# Mutating a minibinder against a SnoaL-like protein

An aspartate stood out on the face of a helix, just beyond a patch of alanines and beside a stretch of beta strand. This site belonged to the target, a SnoaL-like domain-containing protein from Actinomycetes.

Target sequence: MSTGTDDRAAIAAGIDDLYDAFLAGDRQRFDSHLHADVTTWETHLPGPLRTRAELDTYRDRRDAAGARPKLAVLAATDLRVDVWDDTAVARYVLVAEPKDGPAQHSRVTDVLRRTADGWRIVHHHSELLVPATA

The binder had 90 residues and met the site mainly through its strands.

Starting sequence: GIRQITLTIAKDKKGKYFLQLKIRDENGKVIKRIKPGEATEEEVEEVIEEVEEVIEENKEDVKSASSYVEIDEEDGEFFFYLNMLFRKRQ

This is the structural model for those sequences.
């Protein structure tokens, strides 16, 4: 079908809004892009957070410890989206630039599902990139 | 100054456009926003011209530019996504 262009546009916009919500500290808006069954895995975690409740607990602890990053830029670059019916994969390099420090780059894979309310992330995997040696 | 431009333009088989624009200033504040959604061809053309002017005015500060293009020449569909990051001015 010819609808892949609209799906790619909606997914790209959703990922942009996801990171806007993070920058704004708007957790409810951030979570509106997540599937109820979302799993996440990031470099600093020994394994995936397997439920929404585990994600909530992780974020509550991070925030209570004052470890929420303070960023000037949080942007998906080099984005590519592939869509197969009701499943999509977005791949990108996430640039996270702190207000007072060097930018970090992460390789991200998001798996998304189409729902009645739009596309939702069902799995997020982020790998922090280490700069190549000179 | 500016720190980021995010632009999405898509055109479907029926000639309908999708448009999103976001420009952030040096402090990360959104100073221009067009929410994702349907747009007229005229609106898309105006946005392209505005973005080109902003890029030209800030070209010496470009830190990175990434784009993603898909074109279906048979149906006249296309998808264009641009994310540009700019160096913080002193």

None of these binders was made or assayed, so structures and outcomes alike are predictions. Each step mutated the incumbent, the best design so far, and only improvements were carried forward.

## Step 1

R to L at position 24, on binder strand 2, replaced an arginine that formed a salt bridge with target D20. Predicted affinity turned out far lower. The variant could not be placed reliably on the target, which suggested that the charge pair helped anchor the binder.

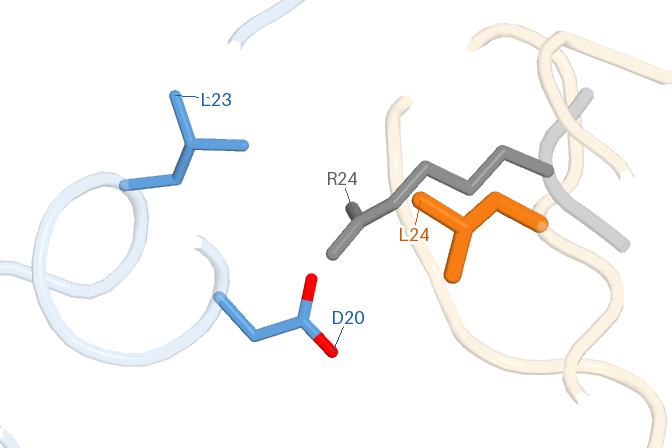
R to L at position 24, with the old side chain gray, the new one orange, and target D20 and L23 blue. Each close-up shows one of several predicted models, with close polar atoms joined by dashes; the discussion ignores those that don't recur across predictions.

## Step 2

E to S at position 77 shortened a strand 5 side chain that rested against target S2. The variant showed no predicted gain or loss. The serine only grazed target T5, while binder K13 picked up target T3, apparently an exchange of minor contacts.

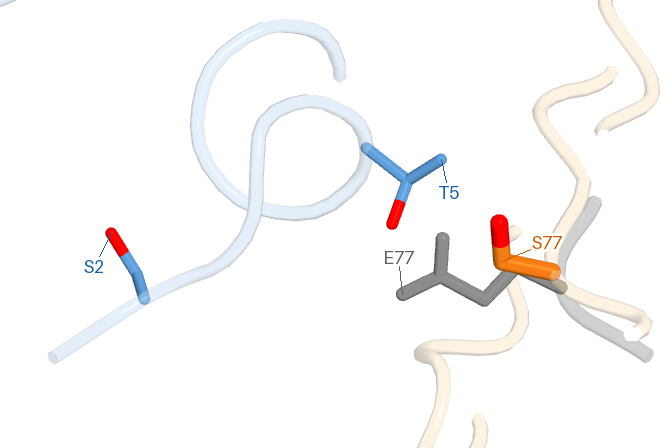
E to S at position 77, with target S2 and T5.

## Step 3

K to D at position 13 reversed the charge of a loop residue that also lay against target S2. The target was predicted to be bound about as well as by the incumbent. The aspartate found no lasting partner, so the lysine's contact had probably been worth little.

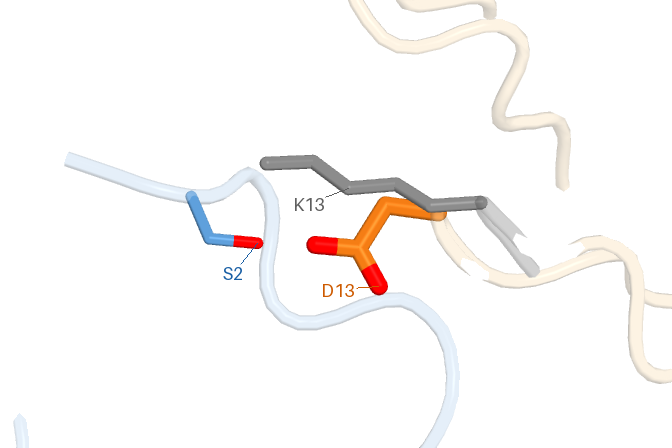
K to D at position 13, with target S2.

## Step 4

T to W at position 8 put an indole on strand 1, where threonine had touched target A9. The modelled complex weakened severely. No dependable binding arrangement emerged, and the likeliest explanation was too little room for tryptophan against the helix.

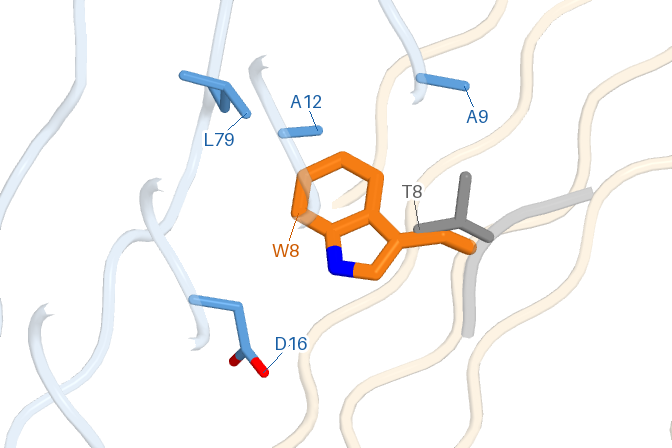
T to W at position 8, with target A9, A12, D16 and L79.

## Step 5

S to E at position 66 replaced a strand 4 serine that lay against target T77 and D78 and hydrogen-bonded to the latter's backbone. Computed affinity fell steeply. The binder's placement became uncertain, plausibly because glutamate sacrificed a short hydrogen bond and brought negative charge toward an aspartate.

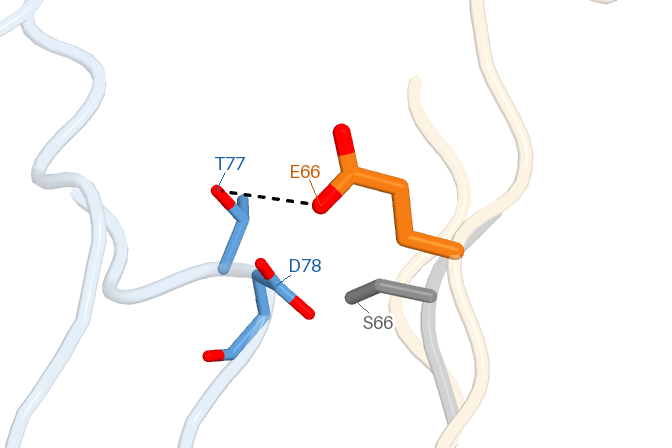
S to E at position 66, with target T77 and D78.

## Step 6

R to Y at position 33 removed a strand 3 arginine that paired with target D20 but also sat near target R29. The variant was predicted to be roughly level with the incumbent. Tyrosine made no persistent contact, so losing an attraction may have been offset by losing a repulsion.

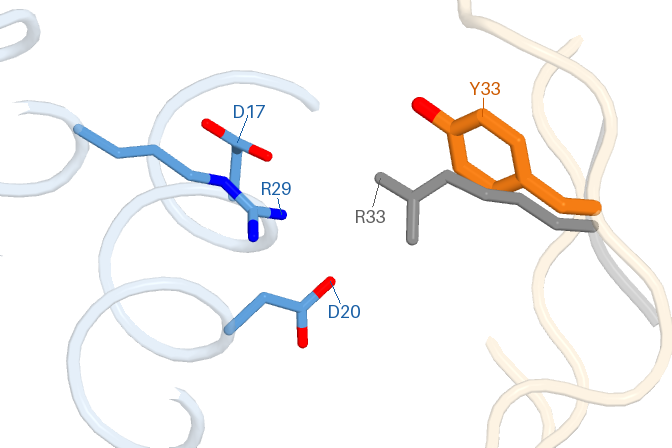
R to Y at position 33, with target D17, D20 and R29.

## Step 7

T to I at position 8 exchanged the threonine on target A9 for a nonpolar branched residue. The target was predicted to be bound better, and this became the incumbent. Isoleucine covered target A9, A12 and A13. Alanines present a shallow hydrophobic surface, which a modestly larger aliphatic side chain probably fitted more fully.

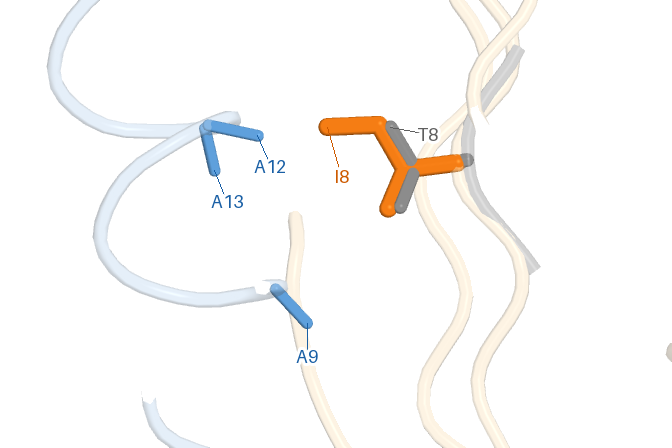
T to I at position 8, with target A9, A12 and A13.

## Step 8

Q to Y at position 20, on strand 2, replaced a glutamine hydrogen-bonded to target D16. The modelled complex strengthened greatly, and the mutation was kept. Tyrosine preserved that bond while laying its ring against target A13 and D16, and binder T6 now also bonded to the aspartate. Burying more surface around these hydrogen bonds seemed to outweigh the contacts lost by binder F79 and N83.

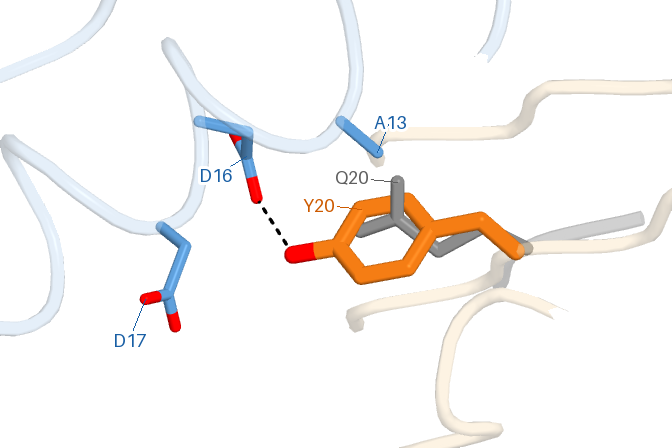
Q to Y at position 20, with target A13, D16 and D17.

## Step 9

K to A at position 13 trimmed the loop lysine, which by then only brushed target T3. Predicted affinity was essentially unchanged. Alanine made no stable contact, consistent with this position lying outside the working interface.

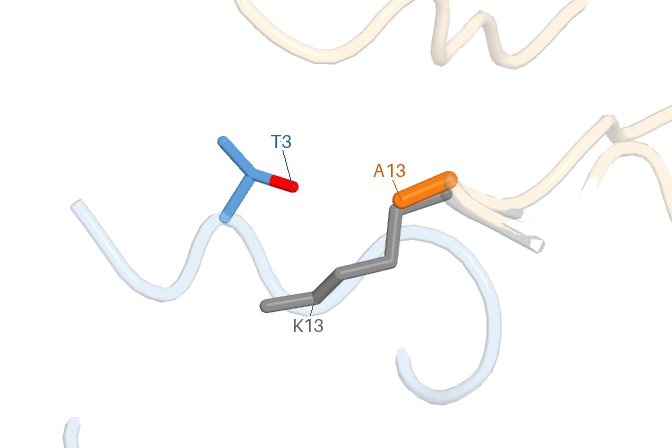
K to A at position 13, with target T3.

## Step 10

R to K at position 33 kept the positive charge of a residue bridged to target D20 and close to target R29. The variant brought neither gain nor loss in computed binding. Lysine paired with target D17 instead and stayed near the same arginine, apparently leaving the electrostatic balance much as it was.

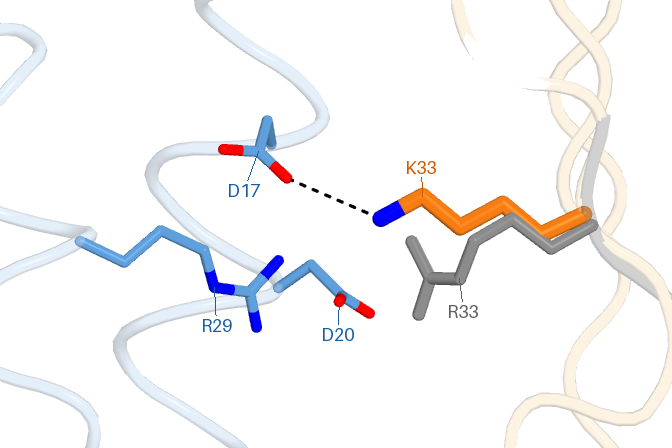
R to K at position 33, with target D17, D20 and R29.

## Step 11

K to R at position 22 altered a strand 2 residue that bridged target D16 and D20. The target was expected to be held about as well as before, and the lysine stayed. Arginine added a salt bridge to target D17 but also approached target R29, whose repulsion may have cancelled the benefit.

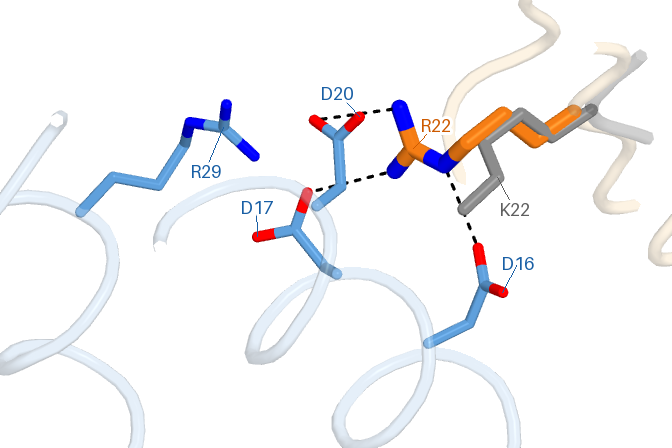
K to R at position 22, with target D16, D17, D20 and R29.

## Step 12

Q to I at position 4 came with Y to Q at position 68. On strand 1, Q4 had skimmed target D16 and A75. On strand 4, Y68 had leaned on target R80 and hydrogen-bonded to target R8 and the V81 backbone. The predicted complex weakened sharply.

Binder I4 remained marginal, while Q68 kept the tyrosine's contacts except the bond to target R8. Binder K63 also lost its salt bridge to target E97. Removing the tyrosine was the likelier cause, though neither mutation was tried alone.

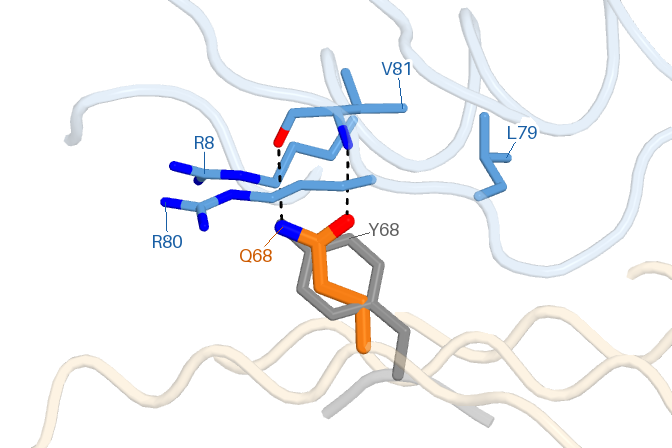
Y to Q at position 68, with target R8, L79, R80 and V81.

## Step 13

D to N at position 12 was combined with K to Y at position 63. The strand 1 aspartate had sat near the like-charged target D6, and the strand 4 lysine had paired with target E97. Predicted affinity rose, and both mutations entered the incumbent.

Binder N12 now touched and hydrogen-bonded to target D6, while Y63 hydrogen-bonded to target E97. Relief of repulsion was a reasonable explanation, but the credit could not be divided.

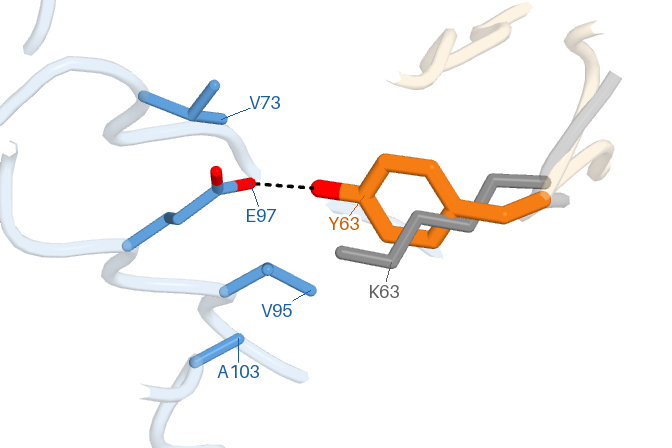
K to Y at position 63, with target V73, V95, E97 and A103.

## Step 14

I to F at position 8 placed a ring where isoleucine covered target A9, A12 and A13. The variant was predicted to bind far worse and was dropped. Phenylalanine reached the same alanines, but binder F18 came away from target A9 and binder F79 from target A12. As suspected for tryptophan, an aromatic side chain seemed too bulky here.

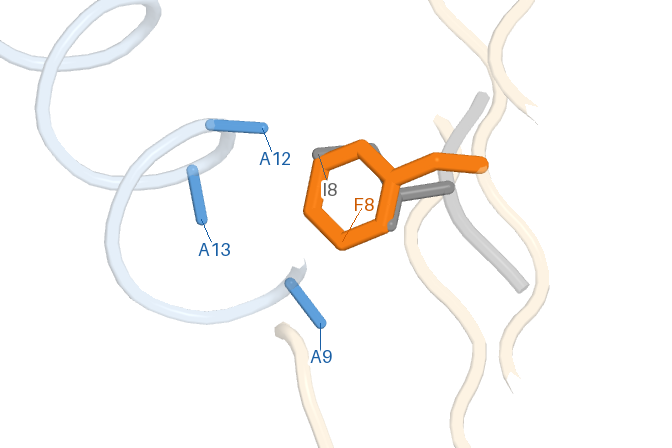
I to F at position 8, with target A9, A12 and A13.

## Step 15

L to T at position 85 changed a strand 5 leucine seated on target V73 and V95. The target was predicted to be bound less well than by the incumbent. Threonine reached only target V73, and despite new contacts elsewhere, the smaller, more polar residue probably covered the valines too poorly.

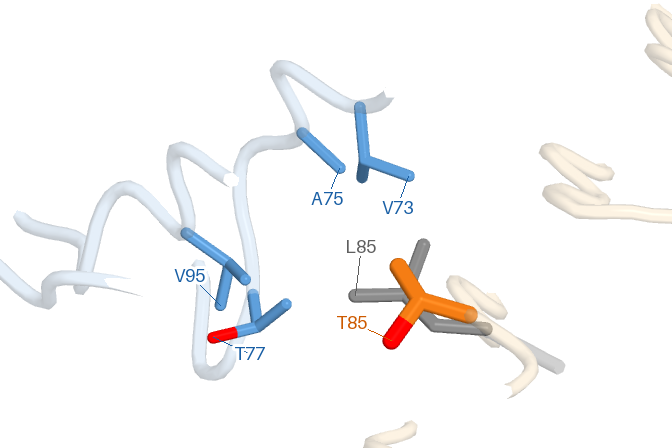
L to T at position 85, with target V73, A75, T77 and V95.

## Step 16

R to N at position 3 accompanied P to L at position 36. The strand 1 arginine had paired with target E97, and the loop proline had touched target A13. The modelled complex held about as before, so neither was kept.

Binder N3 bonded to the backbone of target A72, L36 spread over target A9, A10 and A13, and binder R87 took over the salt bridge. With binder F18 leaving target A9, gains and losses may have balanced.

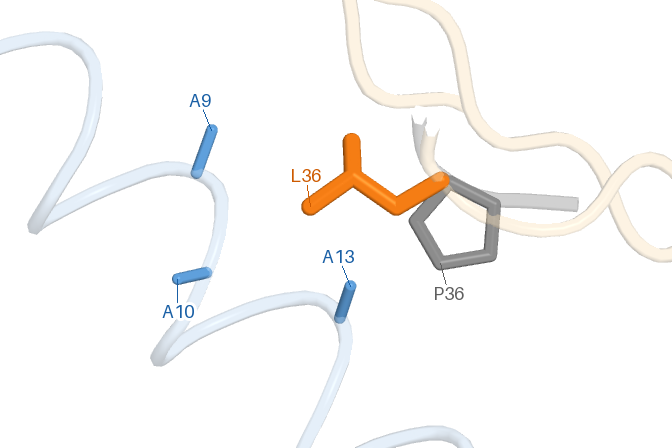
P to L at position 36, with target A9, A10 and A13.

## Step 17

T to K at position 6 replaced the strand 1 threonine that touched and hydrogen-bonded to target D16. Computed affinity turned out lower. Lysine formed a salt bridge with that aspartate and bonded to the backbone of target A76, while binder R24 slipped off target L23. These contacts did not readily explain the decline.

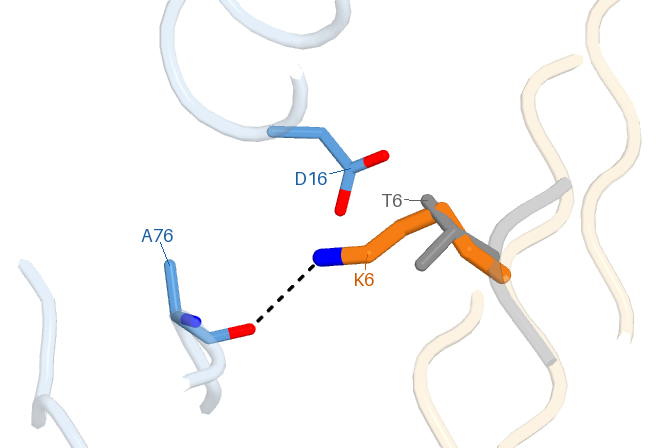
T to K at position 6, with target D16 and A76.

## Step 18

N to E at position 12 and Y to E at position 20 replaced the hydrogen-bonding partners of target D6 and D16, respectively. The variant was rejected, with much weaker predicted binding. Each glutamate faced an aspartate, the ring's contact with target A13 vanished, and binder T6 lost target D16. Repulsion and lost packing probably both contributed, in unknown shares.

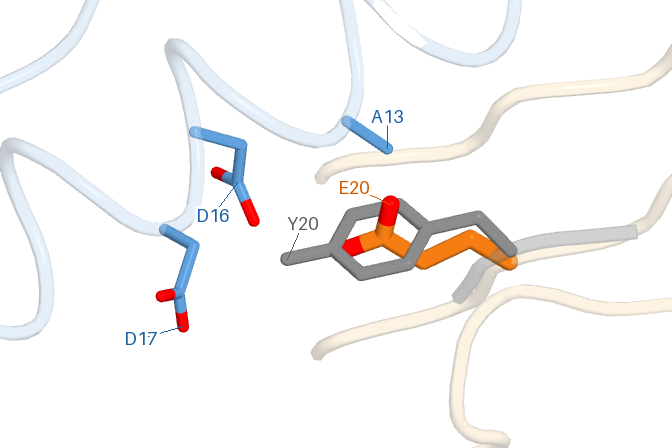
Y to E at position 20, with target A13, D16 and D17.

## Step 19

N to D at position 12 came with E to Y at position 70. The asparagine had bonded to target D6, while the strand 4 glutamate had lain against target R8 and paired with target R80. The target was predicted to be bound less tightly.

Binder D12 again faced a like charge, and Y70 kept the contact with target R8 but lacked the salt bridge. Either change could have been responsible.

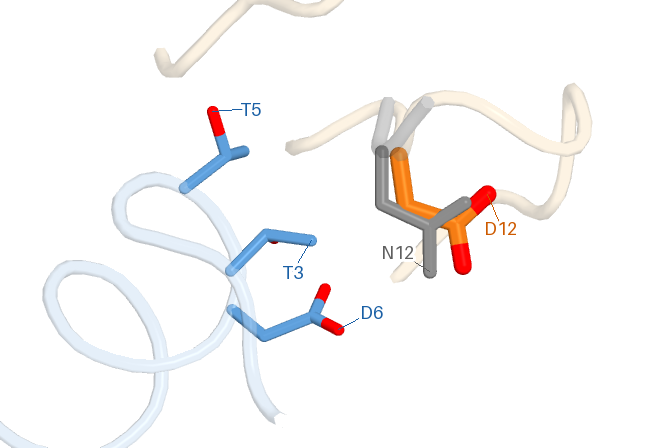
N to D at position 12, with target T3, T5 and D6.

## The best design and what the target wanted

The best design was the incumbent from step 13, predicted to bind far better than the start. It carried T to I at position 8, D to N at position 12, Q to Y at position 20 and K to Y at position 63.

Final sequence: GIRQITLIIAKNKKGKYFLYLKIRDENGKVIKRIKPGEATEEEVEEVIEEVEEVIEENKEDVYSASSYVEIDEEDGEFFFYLNMLFRKRQ

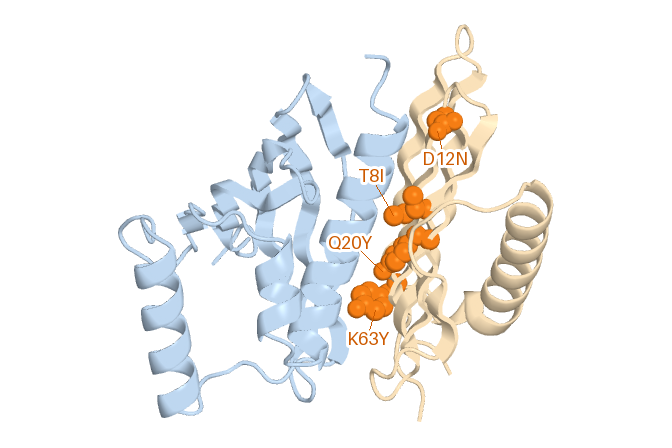
The final complex, with the target pale blue, the binder pale orange and side chains that differ from the start as orange spheres.

Along the target helix, the predictions favored a medium-sized aliphatic residue at binder position 8 over the alanines, tyrosine at 20 and threonine at 6 around target D16, and arginine at 24 against target D20. Lysine and arginine served equally at binder position 22.

Along the target's strands and adjoining loop, they favored a small hydrogen-bonding serine at binder position 66 and leucine at 85 over the valines. Support for binder N12, Y63, Y68 and E70 came only from paired mutations, while positions 13, 33 and 77 tolerated the substitutions tried.

The predictions argued against aromatic bulk at binder position 8, lysine at 6, loss of the charge at 24, a small polar residue at 85, and acidic side chains facing target D6, D16 or D78.